The target was a sensor of an ECF-type sigma factor from an unclassified member of the Flavobacteriaceae, possibly a single domain of that protein. Its binding site was almost entirely helical, with many lysines and arginines among nonpolar and acidic residues.

Target sequence: MKTKTPYLLLLLAGVLISNTVWSQEEKSRFEELKAWKLSYIIENTEMNSKELEAYKCIFEDYENAYHNEIWTKVRQMRKALRKSMDTLDTASASAYISKLDAFEIKGLEMKHERNERLLKKISPKKVLNILYQEKRFDQELLNRIKNKSKKRK

The starting design was a 63-residue minibinder made of two helices joined by an acidic loop.

Starting sequence: MTEAEKLLKEAKEDLLLIDMMAGGPPDYDDDDDDVSPEAVRAFVDAAIRLADEYQEKLNSSFF

Backbone model:
């Protein structure tokens, strides 16, 4: 009854091809990445049912907020910068630098707040392991991407 | 979909996933649908390069 893959193909088949296709494809990739990460963390950490319920909530809140408030806006800004770099005047360049710095600071503040929420519900030792497993998830996913790309060559 | 179009789409998706993890988007124009062998190779190479760069960052950071 459970399907493991091809999750990507199912999502693509269900999406109408329209003038918003790129935005829906991006949203699908984000949700897929989020689901993979959550599953990885749950499988590689030991949390009781109350800790797990708290983690899922904090995880969802943080990942959605970071994606919507930081990642999407920085991505849009970098795309605009790529198009205007050759003609950018000093004032505009200074504004871009200030905005990028502000997003970076806000991202760190959001991560700090997320960790504080975790510590209210989960022991510090378990929170350290969660942080470690989040790093391990990134490493494993990067390894899979590199291996897949090498086989395409 | 041709094999070249499939490879290009997969490379762009990989770049998008790395961007979501690393928080620093590449300078590549992912709206470009050029399926020439050179364009496809460029996106594949970019995905590998960014994955290597982010992995190096992860390896050099503490826990």
């Amino acid at each position: 009854m459970k399907t493991k893959t091809p999750y990507l193909l199912l999502l693509l088949a269900g999406v109408l091809i329209s003038n918003t296709v790129w935005s829906q494809e991006e949203k699908s990739r984000f949700e897929e990445l989020k689901a993979w990460k959550l599953s990885y963390i749950i499988e590689n950490t030991e949390m009781n049912s109350k800790e797990l319920e708290a983690y899922k909530c904090i995880f969802e809140d943080y990942e959605n907020a970071y994606h919507n408030e930081i990642w999407t806006k920085v991505r849009q800004m970098r795309k605009a910068l790529r198009k205007s770099m050759d003609t950018l005047d000093t004032a505009s360049a200074s504004a871009y630098i200030s905005k990028l710095d502000a997003f970076e600071i806000k991202g760190l503040e959001m991560k700090h707040e997320r960790n504080e929420r975790l510590l209210k519900k989960i022991s510090p030792k378990k929170v350290l392991n969660i942080l470690y497993q989040e790093k391990r998830f990134d490493q494993e996913l990067l390894n899979r991407i590199k291996n897949k790309s090498k086989k395409r060559k | 979909m041709t094999e070249a179009e499939k490879l290009l789409k997969e490379a762009k998706e990989d770049l998008l996933l790395i961007d979501m993890m690393a928080g620093g988007p590449p300078d590549y124009d992912d709206d470009d649908d050029d399926v020439s062998p050179e364009a496809v190779r460029a996106f594949v190479d970019a995905a590998i390069r960014l994955a290597d760069e982010y992995q190096e960052k992860l390896n050099s950071s503490f826990f």

Every structure and effect described here came from computational prediction, and none was confirmed by experiment. Each step was compared with the parent sequence, meaning the best design up to that point.

Step 1, Asp14→Glu in the binder's first helix, came out behind in the prediction. The aspartate had rested against the target's Ile145 and formed salt bridges with both Lys148 and Arg152. Glutamate kept Ile145 and Arg152 and added a hydrogen bond to Ser149, but it lost Lys148. The charge was unchanged, so the extra methylene probably placed it less well between the two basic partners.

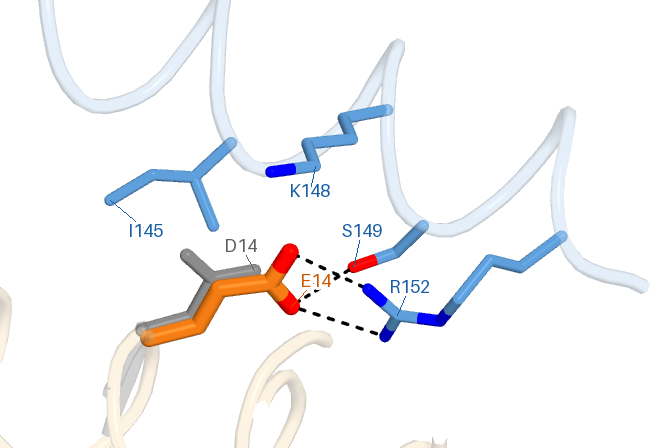
Asp14→Glu near the target's Ile145, Lys148, Ser149 and Arg152, with the old side chain in gray, the new one in orange and target residues in blue. Throughout, dashed lines are the polar contacts of just the one model drawn; some don't hold up in repeat predictions, and the text doesn't count them.

In step 2, Asp14→Ser was predicted to be harmful. The complex could no longer be modelled with confidence, leaving no new contacts to interpret. Serine is short but neutral and cannot make salt bridges, which suggested that charge mattered here as well as length.

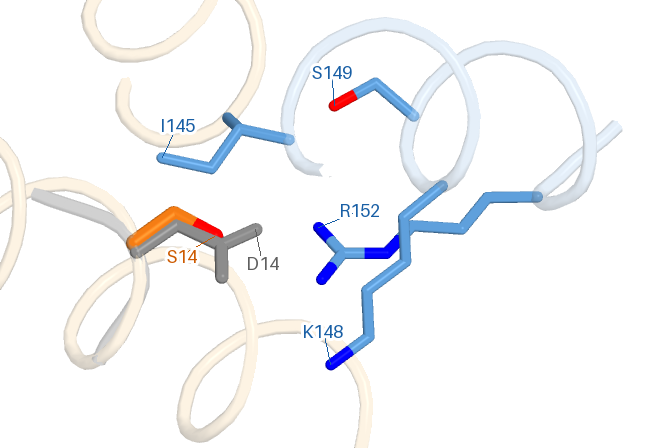
Asp14→Ser beside the target's Ile145, Lys148, Ser149 and Arg152.

Step 3, Met21→Phe, brought a large predicted loss. This first-helix methionine had nestled against the target's Asp138, Leu141 and Leu142, and with phenylalanine no reliable binding arrangement emerged. Both side chains are nonpolar, but a rigid ring may not fit where a slender, flexible chain does.

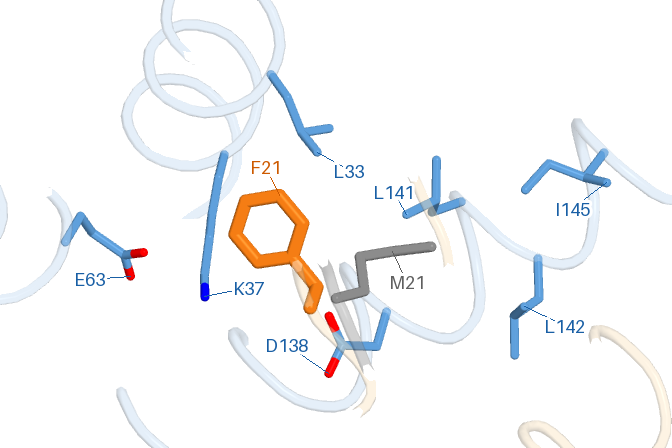
Met21→Phe among target residues including Leu33, Asp138, Leu141 and Leu142.

Met21→Gln, in step 4, came out behind. Glutamine stayed against the target's Asp138 and Leu141, hydrogen-bonded to the former and reached Lys37 and Phe137, but it let go of Leu142. Several contacts from the binder's second helix also disappeared. A methionine-like shape seemed to be accommodated, although a polar amide was probably a poorer neighbor for the leucines.

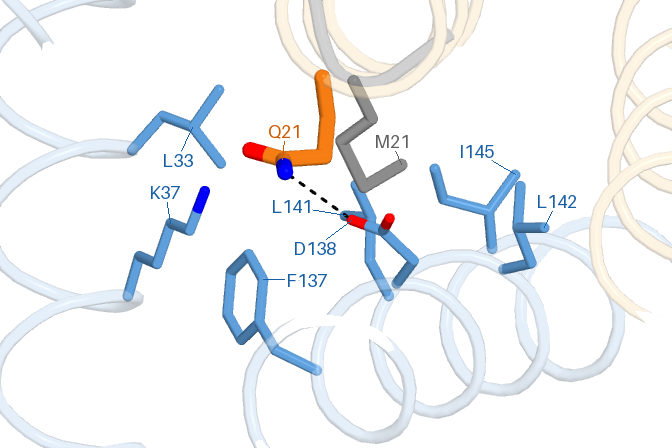
Met21→Gln with the target's Lys37, Phe137, Asp138, Leu141 and Leu142.

Step 5 tried Asp29→Trp in the binder's loop, and the result was a predicted loss. The aspartate had only grazed the target's Arg82, yet the variant could not be placed confidently. So faint a contact did little to explain this, though removing a negative charge near an arginine or adding bulk to the loop may have contributed.

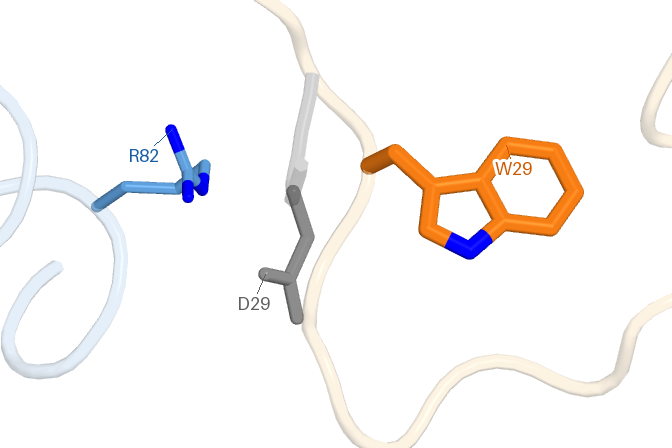
Asp29→Trp next to the target's Arg82.

In step 6, Met21→Tyr fell far behind in the prediction. As with phenylalanine, no dependable model replaced the methionine's packing against the target's Asp138, Leu141 and Leu142. The two aromatic results together suggested that this space was poorly shaped for a ring.

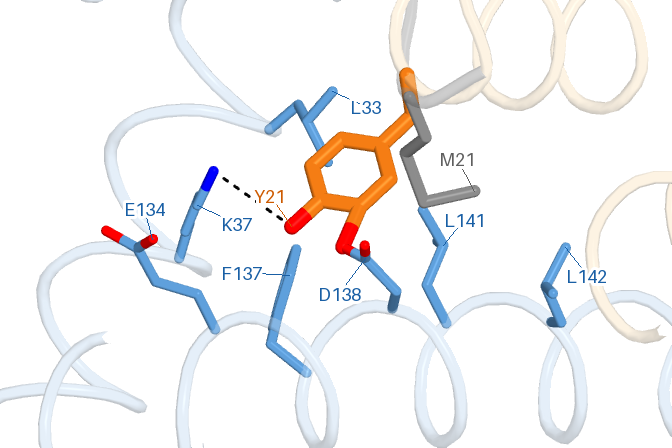
Met21→Tyr among target residues including Lys37, Phe137, Asp138, Leu141 and Leu142.

Pro25→Phe, the substitution in step 7, was predicted to be harmless but no help. The loop proline had leaned on the target's Arg78, whereas phenylalanine merely brushed it. That contact appeared to count for little. With no gain, proline was retained.

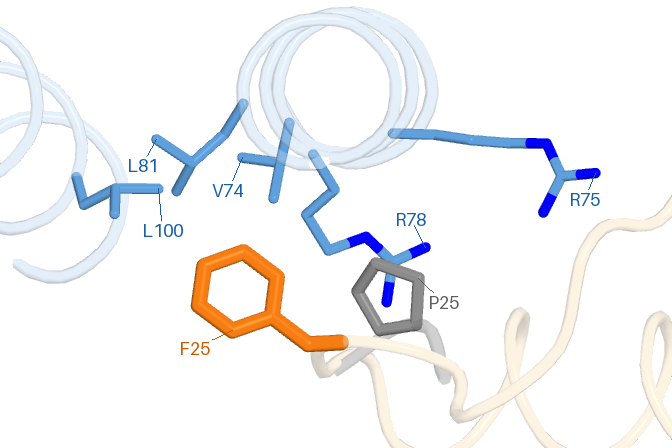
Pro25→Phe near the target's Val74, Arg75, Arg78 and Leu81.

Step 8 combined Met20→Trp + Tyr28→Gln and was predicted to be very harmful. In the first helix, Met20 had been enclosed by the target's Glu26, Arg29, Phe30, Leu33 and Trp71, while the loop's Tyr28 had only skimmed Arg82. The variant's position on the target was uncertain. Crowding by tryptophan was a plausible cause, but neither substitution was tested alone.

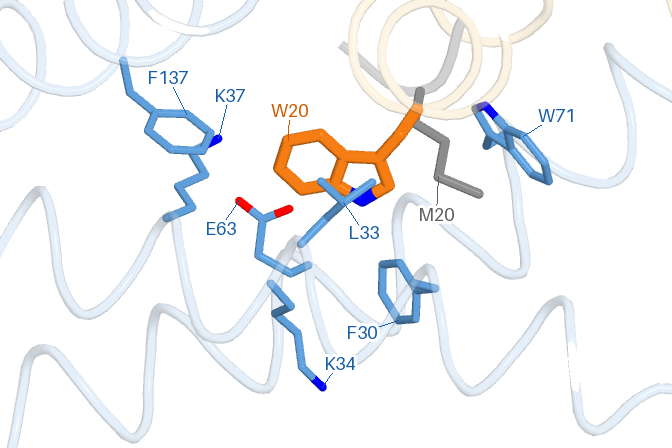
Met20→Trp among target residues including Phe30, Leu33, Lys37 and Trp71.

In step 9, Leu7→Ala left the prediction about level. Leucine, early in the first helix, had lain against the target's Arg152, and alanine made no consistent contact. This packing seemed dispensable, perhaps because the binder's Glu10 and Asp14 already paired with that arginine. The parent sequence kept its leucine.

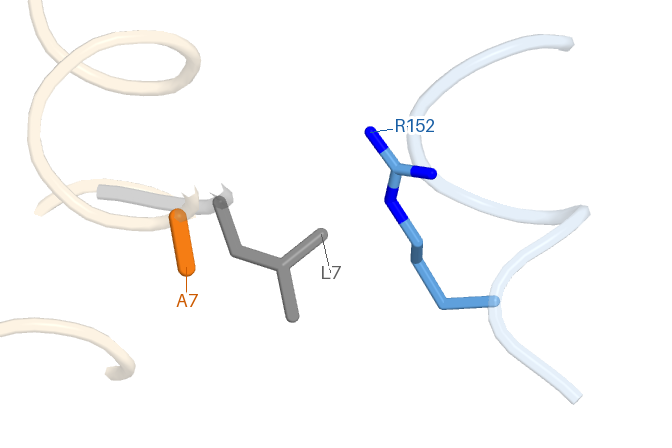
Leu7→Ala near the target's Arg152.

Step 10, Asp14→Lys + Phe62→Met, produced a predicted loss. No trustworthy complex was obtained. Lysine put a positive charge where aspartate had bridged the target's Lys148 and Arg152, so repulsion would fit the earlier results at this position. Phe62, in the binder's tail, had made only glancing contact with the target's Lys135, but its share in the loss could not be separated.

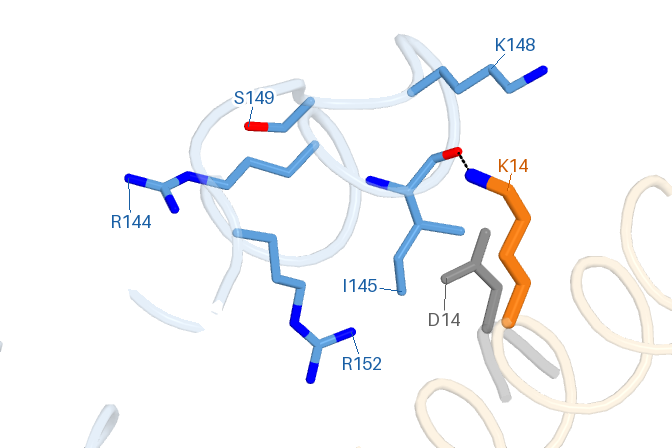
Asp14→Lys near the target's Arg144, Ile145, Lys148 and Arg152.

Step 11, Gln55→Met in the second helix, came out ahead in the prediction. Glutamine had hydrogen-bonded to the target's Asn143 and Lys146, and methionine instead settled against Gln139 and Leu142. Elsewhere, the binder's Val44 and Ile48 gained packing with the target's Ser149 and Lys150, respectively, while the binder's Ala51 and Tyr54 lost contacts. Covering a leucine may have been worth more than surface hydrogen bonds, which compete with water. Met55 entered the parent sequence.

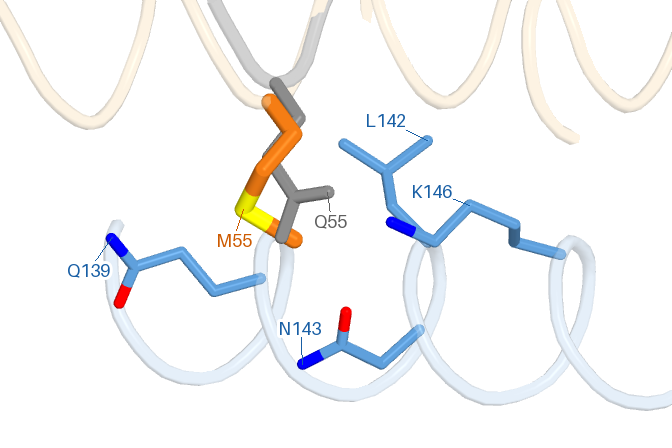
Gln55→Met beside the target's Gln139, Leu142, Asn143 and Lys146.

In step 12, Asp30→Pro was predicted to be helpful. This loop aspartate had touched the target's Trp22 and formed salt bridges with Arg75 and Lys79, but it also sat near the like-charged Glu26. Proline made only light contact with Arg75, Lys79 and Arg82. Relief of repulsion or a stiffer loop might have outweighed the lost bridges, though the contacts alone did not account for the gain. Pro30 was carried forward.

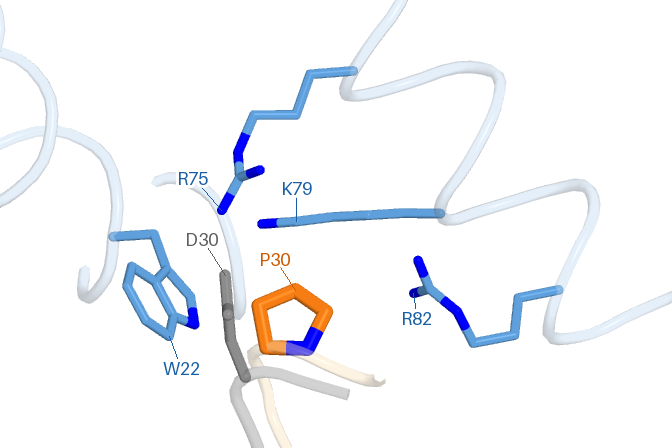
Asp30→Pro with the target's Trp22, Arg75, Lys79 and Arg82.

Asp33→Lys, in step 13, came out behind the parent sequence. Neither side chain at this loop position touched the target consistently, so contacts offered no explanation. Reversing a charge might have altered the loop's shape or weakened long-range attraction to the basic site.

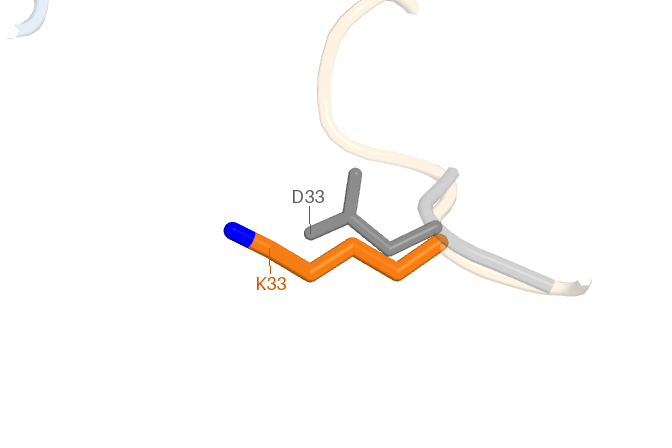
Asp33→Lys, with no target residue close enough to be drawn.

Step 14 paired Ala39→Thr + Ala47→Val, both in the second helix, for a predicted gain. Position 39 had no lasting target contact before or after. Ala47 had just reached the target's Ser149, and valine lightly touched Ile145 as well, while a few other interface contacts came and went. Valine may have filled a small gap, but neither substitution could be credited individually. Both were kept.

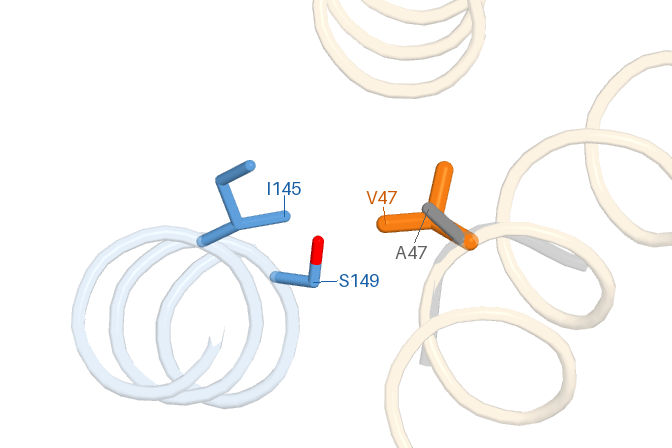
Ala47→Val near the target's Ile145 and Ser149.

In step 15, Met21→Glu came out far behind. Glutamate contacted the target's Leu33, Phe137 and Leu141 and formed a salt bridge with Lys37, but it lost Leu142 and lay close to the acidic Glu63 and Asp138. Repulsion and the cost of burying a charge probably exceeded the value of the bridge. That reading agreed with the smaller loss for glutamine, which is similar in shape but neutral.

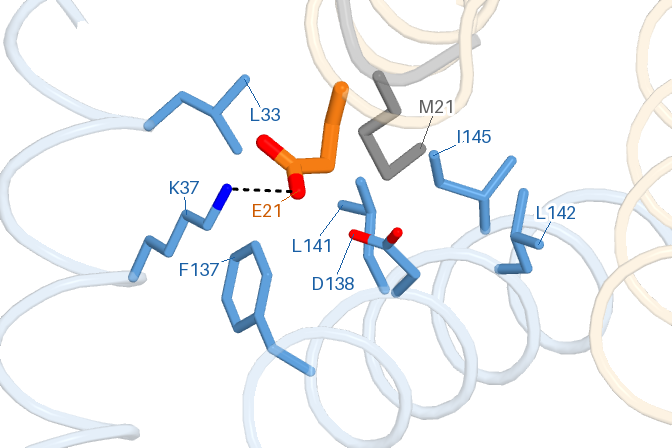
Met21→Glu with the target's Leu33, Lys37, Phe137, Asp138 and Leu141.

Step 16, Val44→Ile in the second helix, was a predicted gain. Valine had rested against the target's Lys153, and isoleucine reached Ser149 too. The binder's Leu17, Val47 and Ile48 picked up contacts, while Pro30 and Ala51 lost some. One extra carbon apparently let this part of the helix sit more snugly. Ile44 was retained.

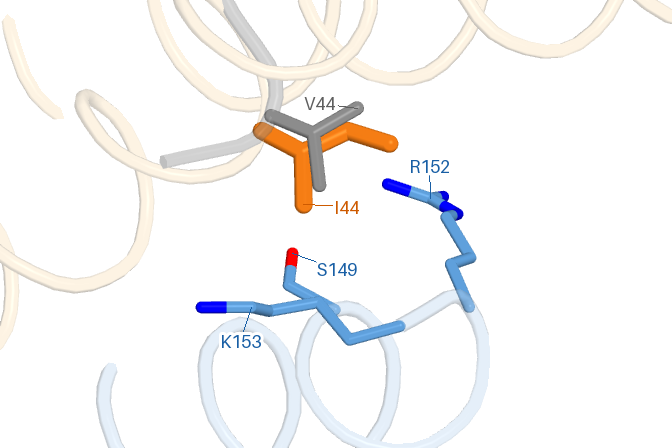
Val44→Ile beside the target's Ser149, Arg152 and Lys153.

The best design overall carried Asp30→Pro + Ala39→Thr + Val44→Ile + Ala47→Val + Gln55→Met. It came out far ahead of the starting design in the prediction, with a confidently modelled interface.

Final sequence: MTEAEKLLKEAKEDLLLIDMMAGGPPDYDPDDDDVSPETVRAFIDAVIRLADEYMEKLNSSFF

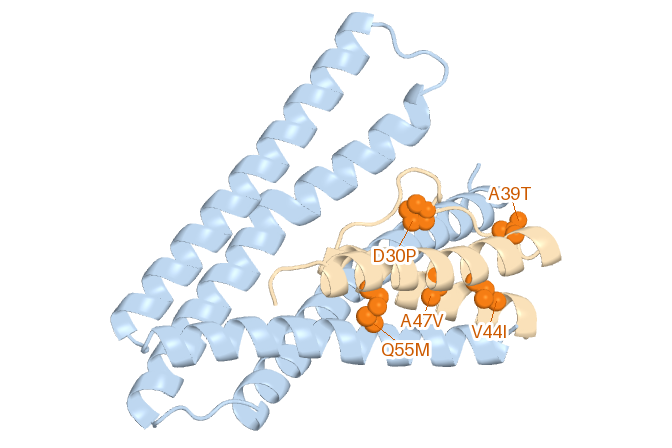
The whole final complex, with the target in pale blue, the binder in pale orange and side chains that differ from the start as orange spheres.

Taken together, the predictions favored a first helix with a short acid at position 14, between the target's Lys148 and Arg152, and a flexible nonpolar chain at position 21, against Leu141 and Leu142. The binder's Met20 also sat deep in the interface, against the target's Phe30, Leu33 and Trp71, although it was never varied alone. The binder's Glu10, Glu13, Asp19, Asp45 and Asp52 supplied further modelled salt bridges but were not tested.

On the second helix, the predictions favored nonpolar side chains: methionine at 55 against the target's Leu142, isoleucine at 44 against Ser149 and Lys153, and possibly valine at 47, which arrived together with Thr39. In the loop they preferred proline at 30 and the original aspartates at 29 and 33, while positions 7 and 25 each tolerated the replacement tried. They argued against lengthening or neutralizing Asp14, probably against enlarging Met20, and against glutamine at 21. Among single substitutions, they weighed most heavily against an aromatic ring or a negative charge at position 21.